Researcher: The target is an Rrf2 family transcriptional regulator from Christensenella hongkongensis: MRFQLKTDYALRILIYMSEKKNGQIREGNHLKITTSELADNLKISQIYMMKILRDLKDAKIVYSIQGSLGGYSLYKDAEDITVYDVVESVEGKIEIFTCRYGERAQRTQLECPYTCAENCRIYTALEKMEQNVINDLKKLTVADLCGANTGRKQELQVR

The starting design is a 91-residue minibinder: GLAALLARLSPEDREAFEERFDEFLDNVDEGESPEAAAAAFQDVVELLEENGIDPDNDEDFQEFYEEVREELLNDPAFEQAFLEIRRARRQ

Here is the predicted structure of the unmutated complex.
Amino acid sequence: MRFQLKTDYALRILIYMSEKKNGQIREGNHLKITTSELADNLKISQIYMMKILRDLKDAKIVYSIQGSLGGYSLYKDAEDITVYDVVESVEGKIEIFTCRYGERAQRTQLECPYTCAENCRIYTALEKMEQNVINDLKKLTVADLCGANTGRKQELQVR
Amino acid sequence: GLAALLARLSPEDREAFEERFDEFLDNVDEGESPEAAAAAFQDVVELLEENGIDPDNDEDFQEFYEEVREELLNDPAFEQAFLEIRRARRQ
């Protein structure tokens, strides 16, 4: 399994928006962020940015604001957006393995040499590993990835 | 590229551009035929032409078009369908 570059960009977009929104809430303003601002700050082409933001909008993670070209805001608070939600929005359903049995059989063109799906140790092991990956992604939120607090303070007191 | 083209549009036409480009992305995402994607992209191009941007000679447009091909839809069938639409509309 490999996450595409769009997953990395989607997370960076949401981190940027979350950190910017927190600053603007303190100033009493409602946040909207343009695709141009995101592209400039994140070094992502504006076209690719528009595609990612569209995926996030369709998943109801962000929403667009009428009257401004590509103005977007967060639909959910950063602590309510899991990394799983982000991955699913831009990658689709997470499937780590293909299998000839059950719900996945119609999606493969390979014939399975085994006939006992409910007792298949290969399927059971890989499904457990896949679920563990999914559960780990669901434990992480966009808020957890906001790393602006690493510089607690480095007071140079001797000055 | 795209930023340069958008800067040449009024705010109203930028909004119209976004709407037409979203329609194009719908066709790309749903795996529609290359002809359907090309037709949707032509609607984007017509808006740019209404704003004095000549897709055959404008460097900002050519860069934008290369970005679309490389980042969204690298498909010779799309290119051919789009060229056919352009040729037909010049007649």
């Amino acid at each position: 399994m490999r996450f595409q570059l769009k997953t990395d960009y989607a997370l960076r977009i949401l981190i940027y928006m979350s950190e910017k929104k927190n600053g603007q809430i303190r100033e009493g303003n409602h946040l909207k962020i343009t695709t141009s601002e995101l592209a400039d700050n994140l070094k992502i082409s504006q076209i690719y940015m528009m595609k990612i933001l569209r995926d996030l909008k369709d998943a109801k993670i962000v929403y667009s604001i009428q009257g401004s070209l590509g103005g977007y805001s967060l639909y959910k608070d950063a602590e309510d957006i899991t990394v799983y939600d982000v991955v699913e929005s831009v990658e689709g359903k997470i499937e780590i393995f293909t299998c000839r049995y059950g719900e996945r059989a119609q999606r493969t063109q390979l014939e399975c040499p085994y006939t006992c799906a409910e007792n298949c140790r290969i399927y059971t092991a890989l499904e457990k590993m896949e679920q563990n990956v999914i559960n780990d992604l669901k434990k992480l939120t966009v808020a957890d990835l906001c790393g602006a607090n690493t510089g607690r303070k480095q007071e140079l007191q001797v000055r | 590229g795209l930023a340069a083209l958008l800067a040449r549009l009024s705010p109203e036409d930028r909004e119209a551009f976004e709407e037409r480009f979203d329609e194009f992305l719908d066709n790309v995402d749903e795996g529609e035929s290359p002809e359907a994607a090309a037709a949707a992209f032509q609607d984007v191009v017509e808006l740019l032409e209404e704003n004095g941007i000549d897709p055959d000679n404008d460097e900002d447009f050519q860069e934008f078009y290369e970005e679309v091909r490389e980042e969204l839809l690298n498909d010779p069938a799309f290119e051919q369908a789009f060229l056919e639409i352009r040729r037909a509309r010049r007649q």

Where do they meet?

Modeller: Binder helix 2 lies against the target helix bearing Met50, Lys51 and Arg54, and reaches loop residue Leu69 and strand residue Tyr72. Binder helices 1 and 4 gather around target Ile47. All structures and outcomes here are computed, so the rankings reflect predictions and not measured affinities.

Researcher: Take binder Leu72 to Glu, in helix 4. The leucine rests against target Ile47 and Lys51.

Modeller: The variant ranks lower than the starting design, our reference, and has no reliable predicted pose. Glutamate could in principle pair with the lysine, but losing nonpolar contact with Ile47 probably costs more.

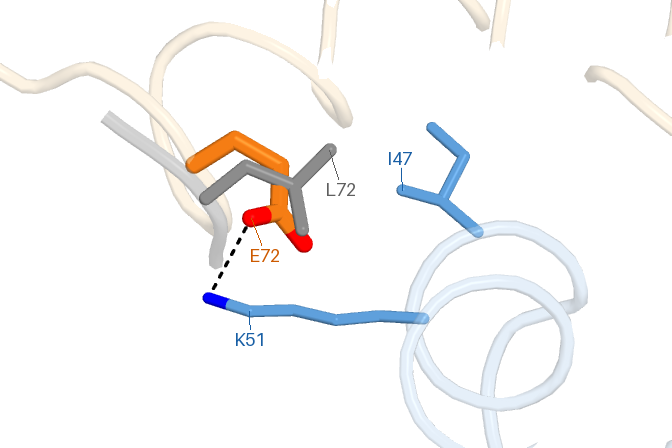
Binder Leu72 to Glu, with the old side chain gray, the new one orange, and target Ile47 and Lys51 blue. Dashes in these pictures mark polar contacts in a single prediction; only those that persist from model to model count as bonds in the text.

Researcher: What about Glu15 to His, in helix 2? The glutamate only grazes target Gln66, Gly67 and Leu69.

Modeller: Predicted binding is essentially unchanged. Histidine just brushes Gly67, so neither side chain seems to contribute much.

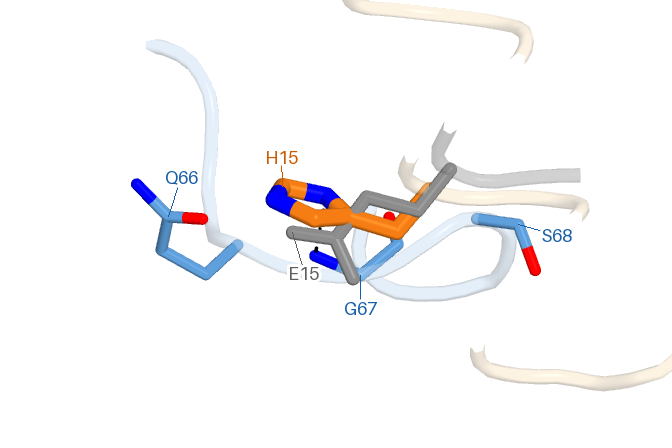
Glu15 to His near target Gln66, Gly67 and Ser68.

Researcher: On the same helix, Phe21 sits against target Met50. What does Phe21 to Trp do?

Modeller: It ranks about level, so phenylalanine stays. Tryptophan meets target Ile47 instead, and binder Leu25 gains contact with target Lys51. This looks like an even trade of nonpolar contacts.

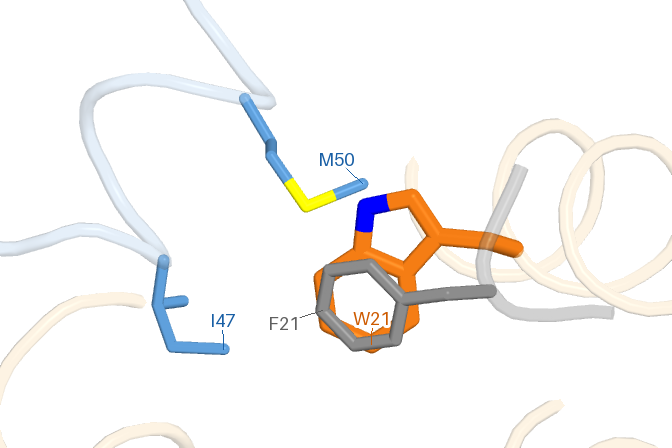
Phe21 to Trp beside target Ile47 and Met50.

Researcher: And Leu2 to Lys, in helix 1, where leucine touches target Gln46 and Ile47?

Modeller: That swap is expected to hurt. The binder cannot be placed with confidence, so any explanation is tentative, but a charge may be unwelcome beside Ile47.

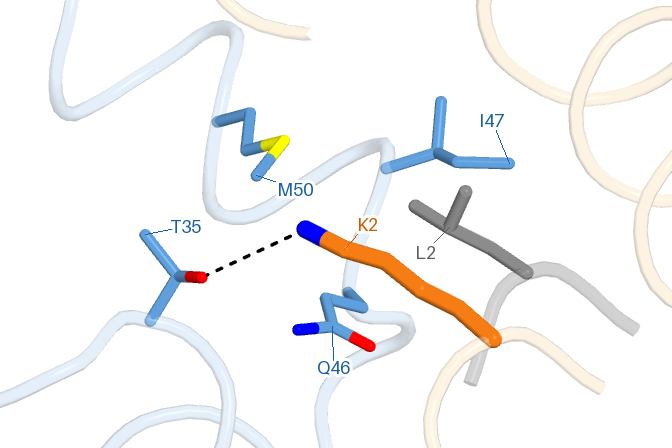
Leu2 to Lys with target Thr35, Gln46, Ile47 and Met50.

Researcher: Binder Val68, in helix 4, hardly reaches target Ile47. How does Val68 to Asn fare?

Modeller: Predicted affinity falls, and no dependable pose emerges. So faint a contact doesn't explain that. Asparagine, being polar and a poor helix former, may unsettle the binder itself.

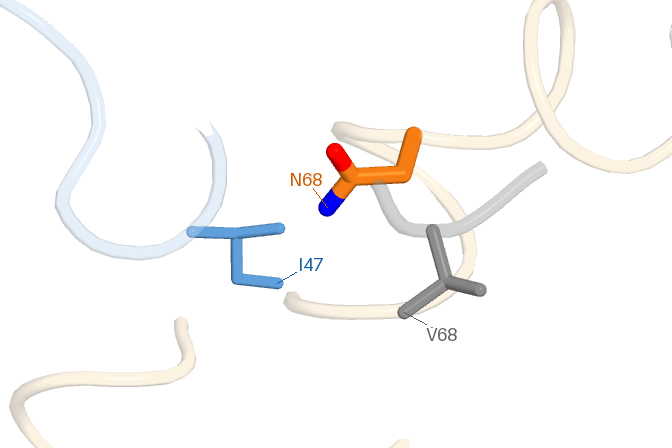
Val68 to Asn, laid onto the earlier design's pose, near target Ile47.

Researcher: Consider Asp22 to Phe, in helix 2. The aspartate has a backbone hydrogen bond with target Arg54.

Modeller: Predicted affinity rises sharply, and this becomes the reference. The ring lies against target Met50 and Arg54, probably covering nonpolar surface that suited aspartate poorly. Other shifts may contribute: binder Glu18 leaves target Leu69 and gains a salt bridge to Lys57 and a hydrogen bond to Ser64, while binder Ala3 gains a backbone hydrogen bond with target Gln46.

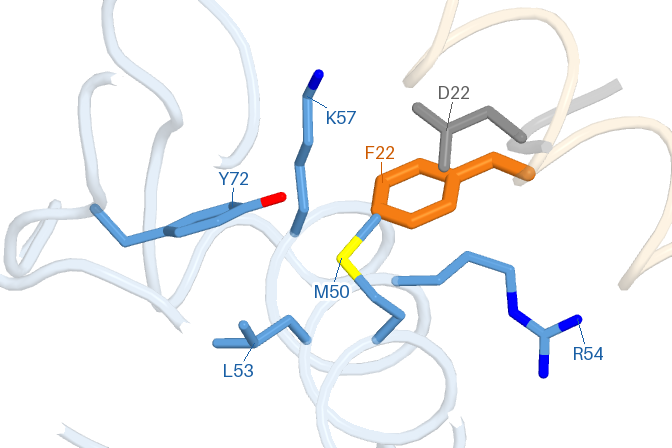
Asp22 to Phe among target Met50, Leu53, Arg54, Lys57 and Tyr72.

Researcher: What of Arg14 to Phe, earlier in that helix? The arginine leans on target Leu69.

Modeller: It ranks higher and is carried forward. Phenylalanine settles against target Gly70 and Tyr72, where a flat ring plausibly fits the exposed glycine backbone and its aromatic neighbour. Binder Glu15 adds a backbone hydrogen bond with target Gln66, and binder Glu18 now presses against target Lys57.

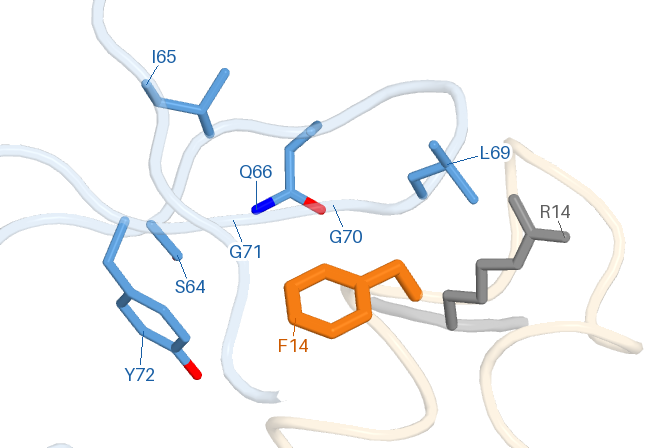
Arg14 to Phe with target Leu69, Gly70, Gly71 and Tyr72.

Researcher: In helix 4, Glu71 hydrogen-bonds to target Ser45. What happens with Glu71 to Asp?

Modeller: The predicted effect is strongly negative. Aspartate touches target Ile47 and forms a salt bridge with Lys51, but loses Ser45. Binder Leu72 comes off target Ile47, binder Phe14 comes off target Tyr72, and binder Glu15 loses its bond with target Gln66. The shorter side chain may draw the whole binder into a poorer position.

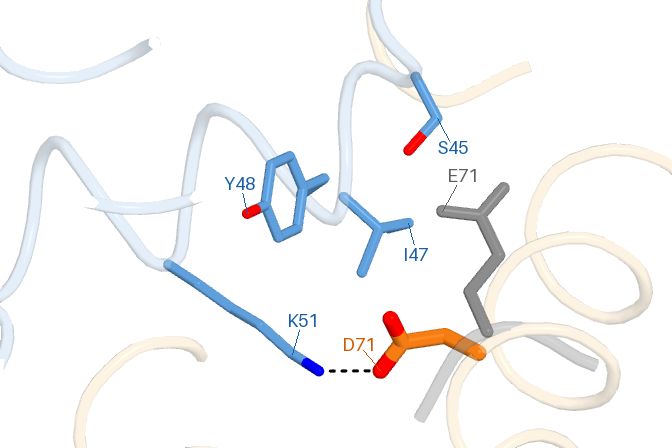
Glu71 to Asp with target Ser45, Ile47, Tyr48 and Lys51.

Researcher: Binder Glu18, in helix 2, rests on target Lys57 and Tyr72, pairs with the lysine's charge, and hydrogen-bonds to Ser64 and Tyr72. How about Glu18 to Ile?

Modeller: Predicted binding is greatly reduced. Isoleucine contacts target Met50 instead, and the bond between binder Glu15 and target Gln66 disappears. Nonpolar contact apparently cannot replace that polar network.

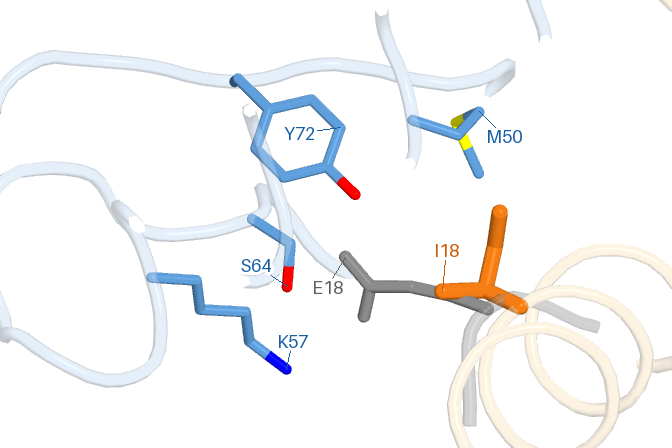
Glu18 to Ile among target Met50, Lys57, Ser64 and Tyr72.

Researcher: And Glu18 to Asp, starting from those same contacts with target Lys57, Ser64 and Tyr72?

Modeller: It ranks far lower than the reference. Aspartate keeps the salt bridge and the Tyr72 contacts, but loses the Ser64 bond and the packing against Lys57. Binder Phe14 and Phe22 pick up target Gly71 and Lys57, respectively, without making up the difference. Reach seems to matter as well as charge.

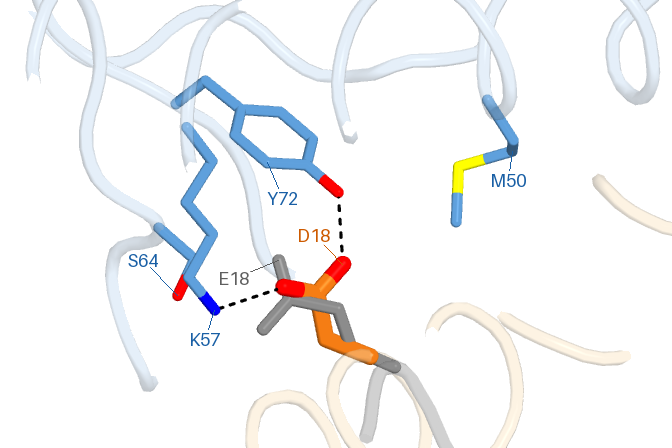
Glu18 to Asp beside target Met50, Lys57, Ser64 and Tyr72.

Researcher: Binder Glu15 now lies against target Gln66, with a backbone hydrogen bond to it. What does Glu15 to Leu give?

Modeller: Predicted binding is improved, making this the reference. Leucine keeps both interactions and adds contact with target Ser64, while binder Phe14 gains a backbone hydrogen bond with target Gln66. Leucine may seat the helix more snugly against this strand and loop.

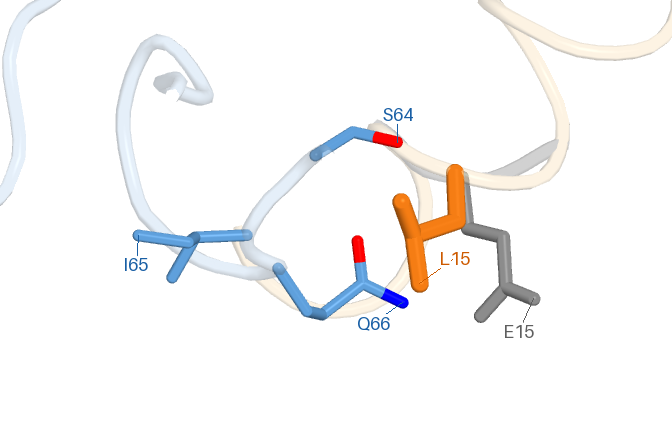
Glu15 to Leu with target Ser64, Ile65 and Gln66.

Researcher: What about Glu18 to Lys? The glutamate still engages target Lys57, Ser64 and Tyr72.

Modeller: Predicted affinity falls steeply. Lysine retains only the Ser64 hydrogen bond and is probably repelled by Lys57. Binder Pro11 and Glu12 lose their backbone bonds with target Gly67 and Gln66, and binder Asp29 ends up near the like charge of target Asp55.

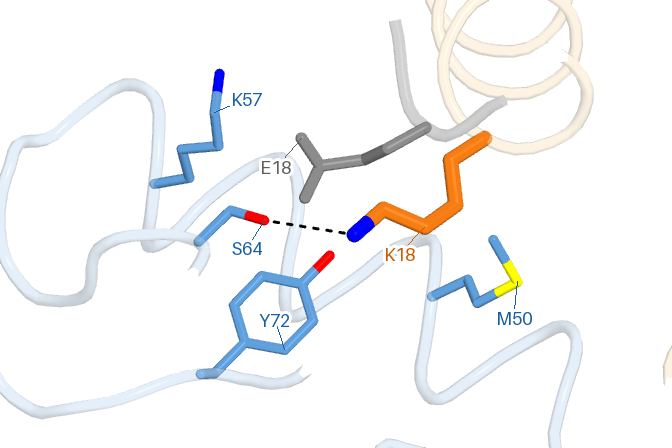
Glu18 to Lys near target Met50, Lys57, Ser64 and Tyr72.

Researcher: In helix 1, Ala7 skims target Leu69. Does Ala7 to Ser matter?

Modeller: The predicted effect is neutral, and alanine stays. Serine touches Leu69 just as lightly, which suggests a peripheral position.

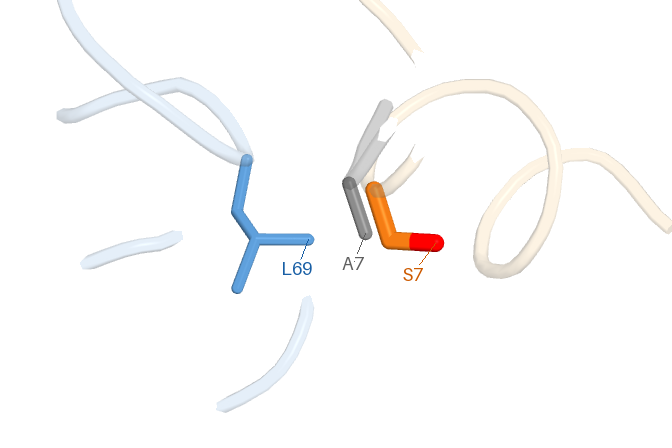
Ala7 to Ser beside target Leu69.

Researcher: Take Leu15 to Lys, where leucine contacts target Ser64 and Gln66.

Modeller: The two rank about equally, so the reference keeps leucine. Lysine lies along target Ile65 and Gln66 and preserves the backbone bond with Gln66. Its long hydrocarbon stem can probably stand in for leucine.

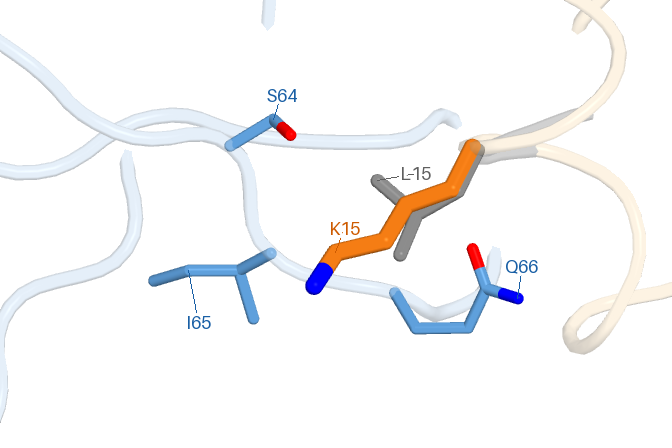
Leu15 to Lys with target Ser64, Ile65 and Gln66.

Researcher: And Glu18 to Ser, again at the position linking target Lys57, Ser64 and Tyr72?

Modeller: Predicted binding is reduced. Serine keeps only the Tyr72 hydrogen bond, and binder Asp29 loses its salt bridge with target Lys51. Binder Leu15 gains target Ile65, and binder Phe22 gains target Lys57 and Tyr72. That extra packing may be why the drop is smaller than with the other swaps here.

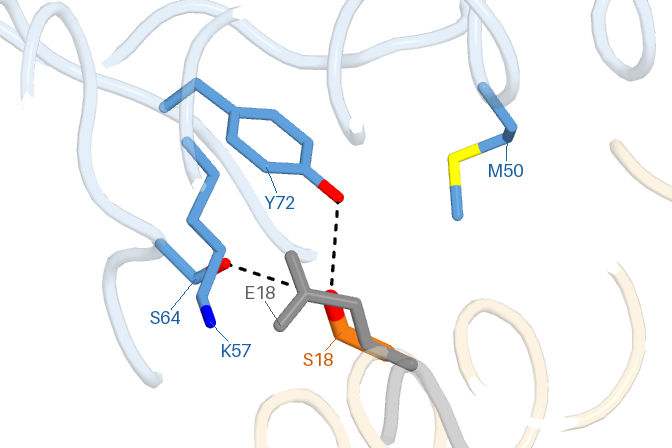
Glu18 to Ser among target Met50, Lys57, Ser64 and Tyr72.

Researcher: Which design is best overall?

Modeller: The one combining Asp22 to Phe, Arg14 to Phe and Glu15 to Leu. It ranks far higher than the start, and its interface is predicted with confidence: GLAALLARLSPEDFLAFEERFFEFLDNVDEGESPEAAAAAFQDVVELLEENGIDPDNDEDFQEFYEEVREELLNDPAFEQAFLEIRRARRQ

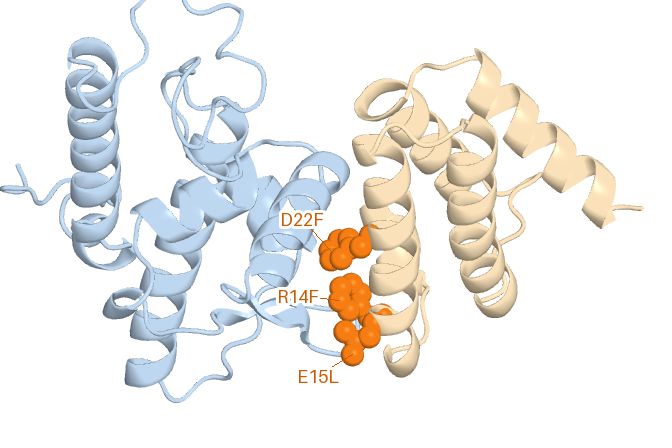
The final complex, with the target pale blue, the binder pale orange, and side chains that differ from the start as orange spheres.

Researcher: So what does this target want from a binder?

Modeller: The predictions favor nonpolar packing on both sides of a polar anchor in helix 2. Binder Phe22 covers target Met50 and Arg54, binder Phe14 covers target Leu69, Gly70 and Tyr72, and leucine or lysine at binder position 15 lies along target Gln66. The anchor, Glu18, appears to need both its charge and its length to join target Lys57, Ser64 and Tyr72. Binder Asp26 and Asp29 also form salt bridges with target Arg54, though no swap tests them.

Around target Ile47, the predictions favor keeping binder Leu2, Val68 and Leu72 hydrophobic, and Glu71 long enough to reach target Ser45. Binder position 21 tolerates tryptophan, and position 7 serine. They argue against putting polar groups in those hydrophobic positions, replacing Glu18, or shortening Glu71, even when the result offers a salt bridge.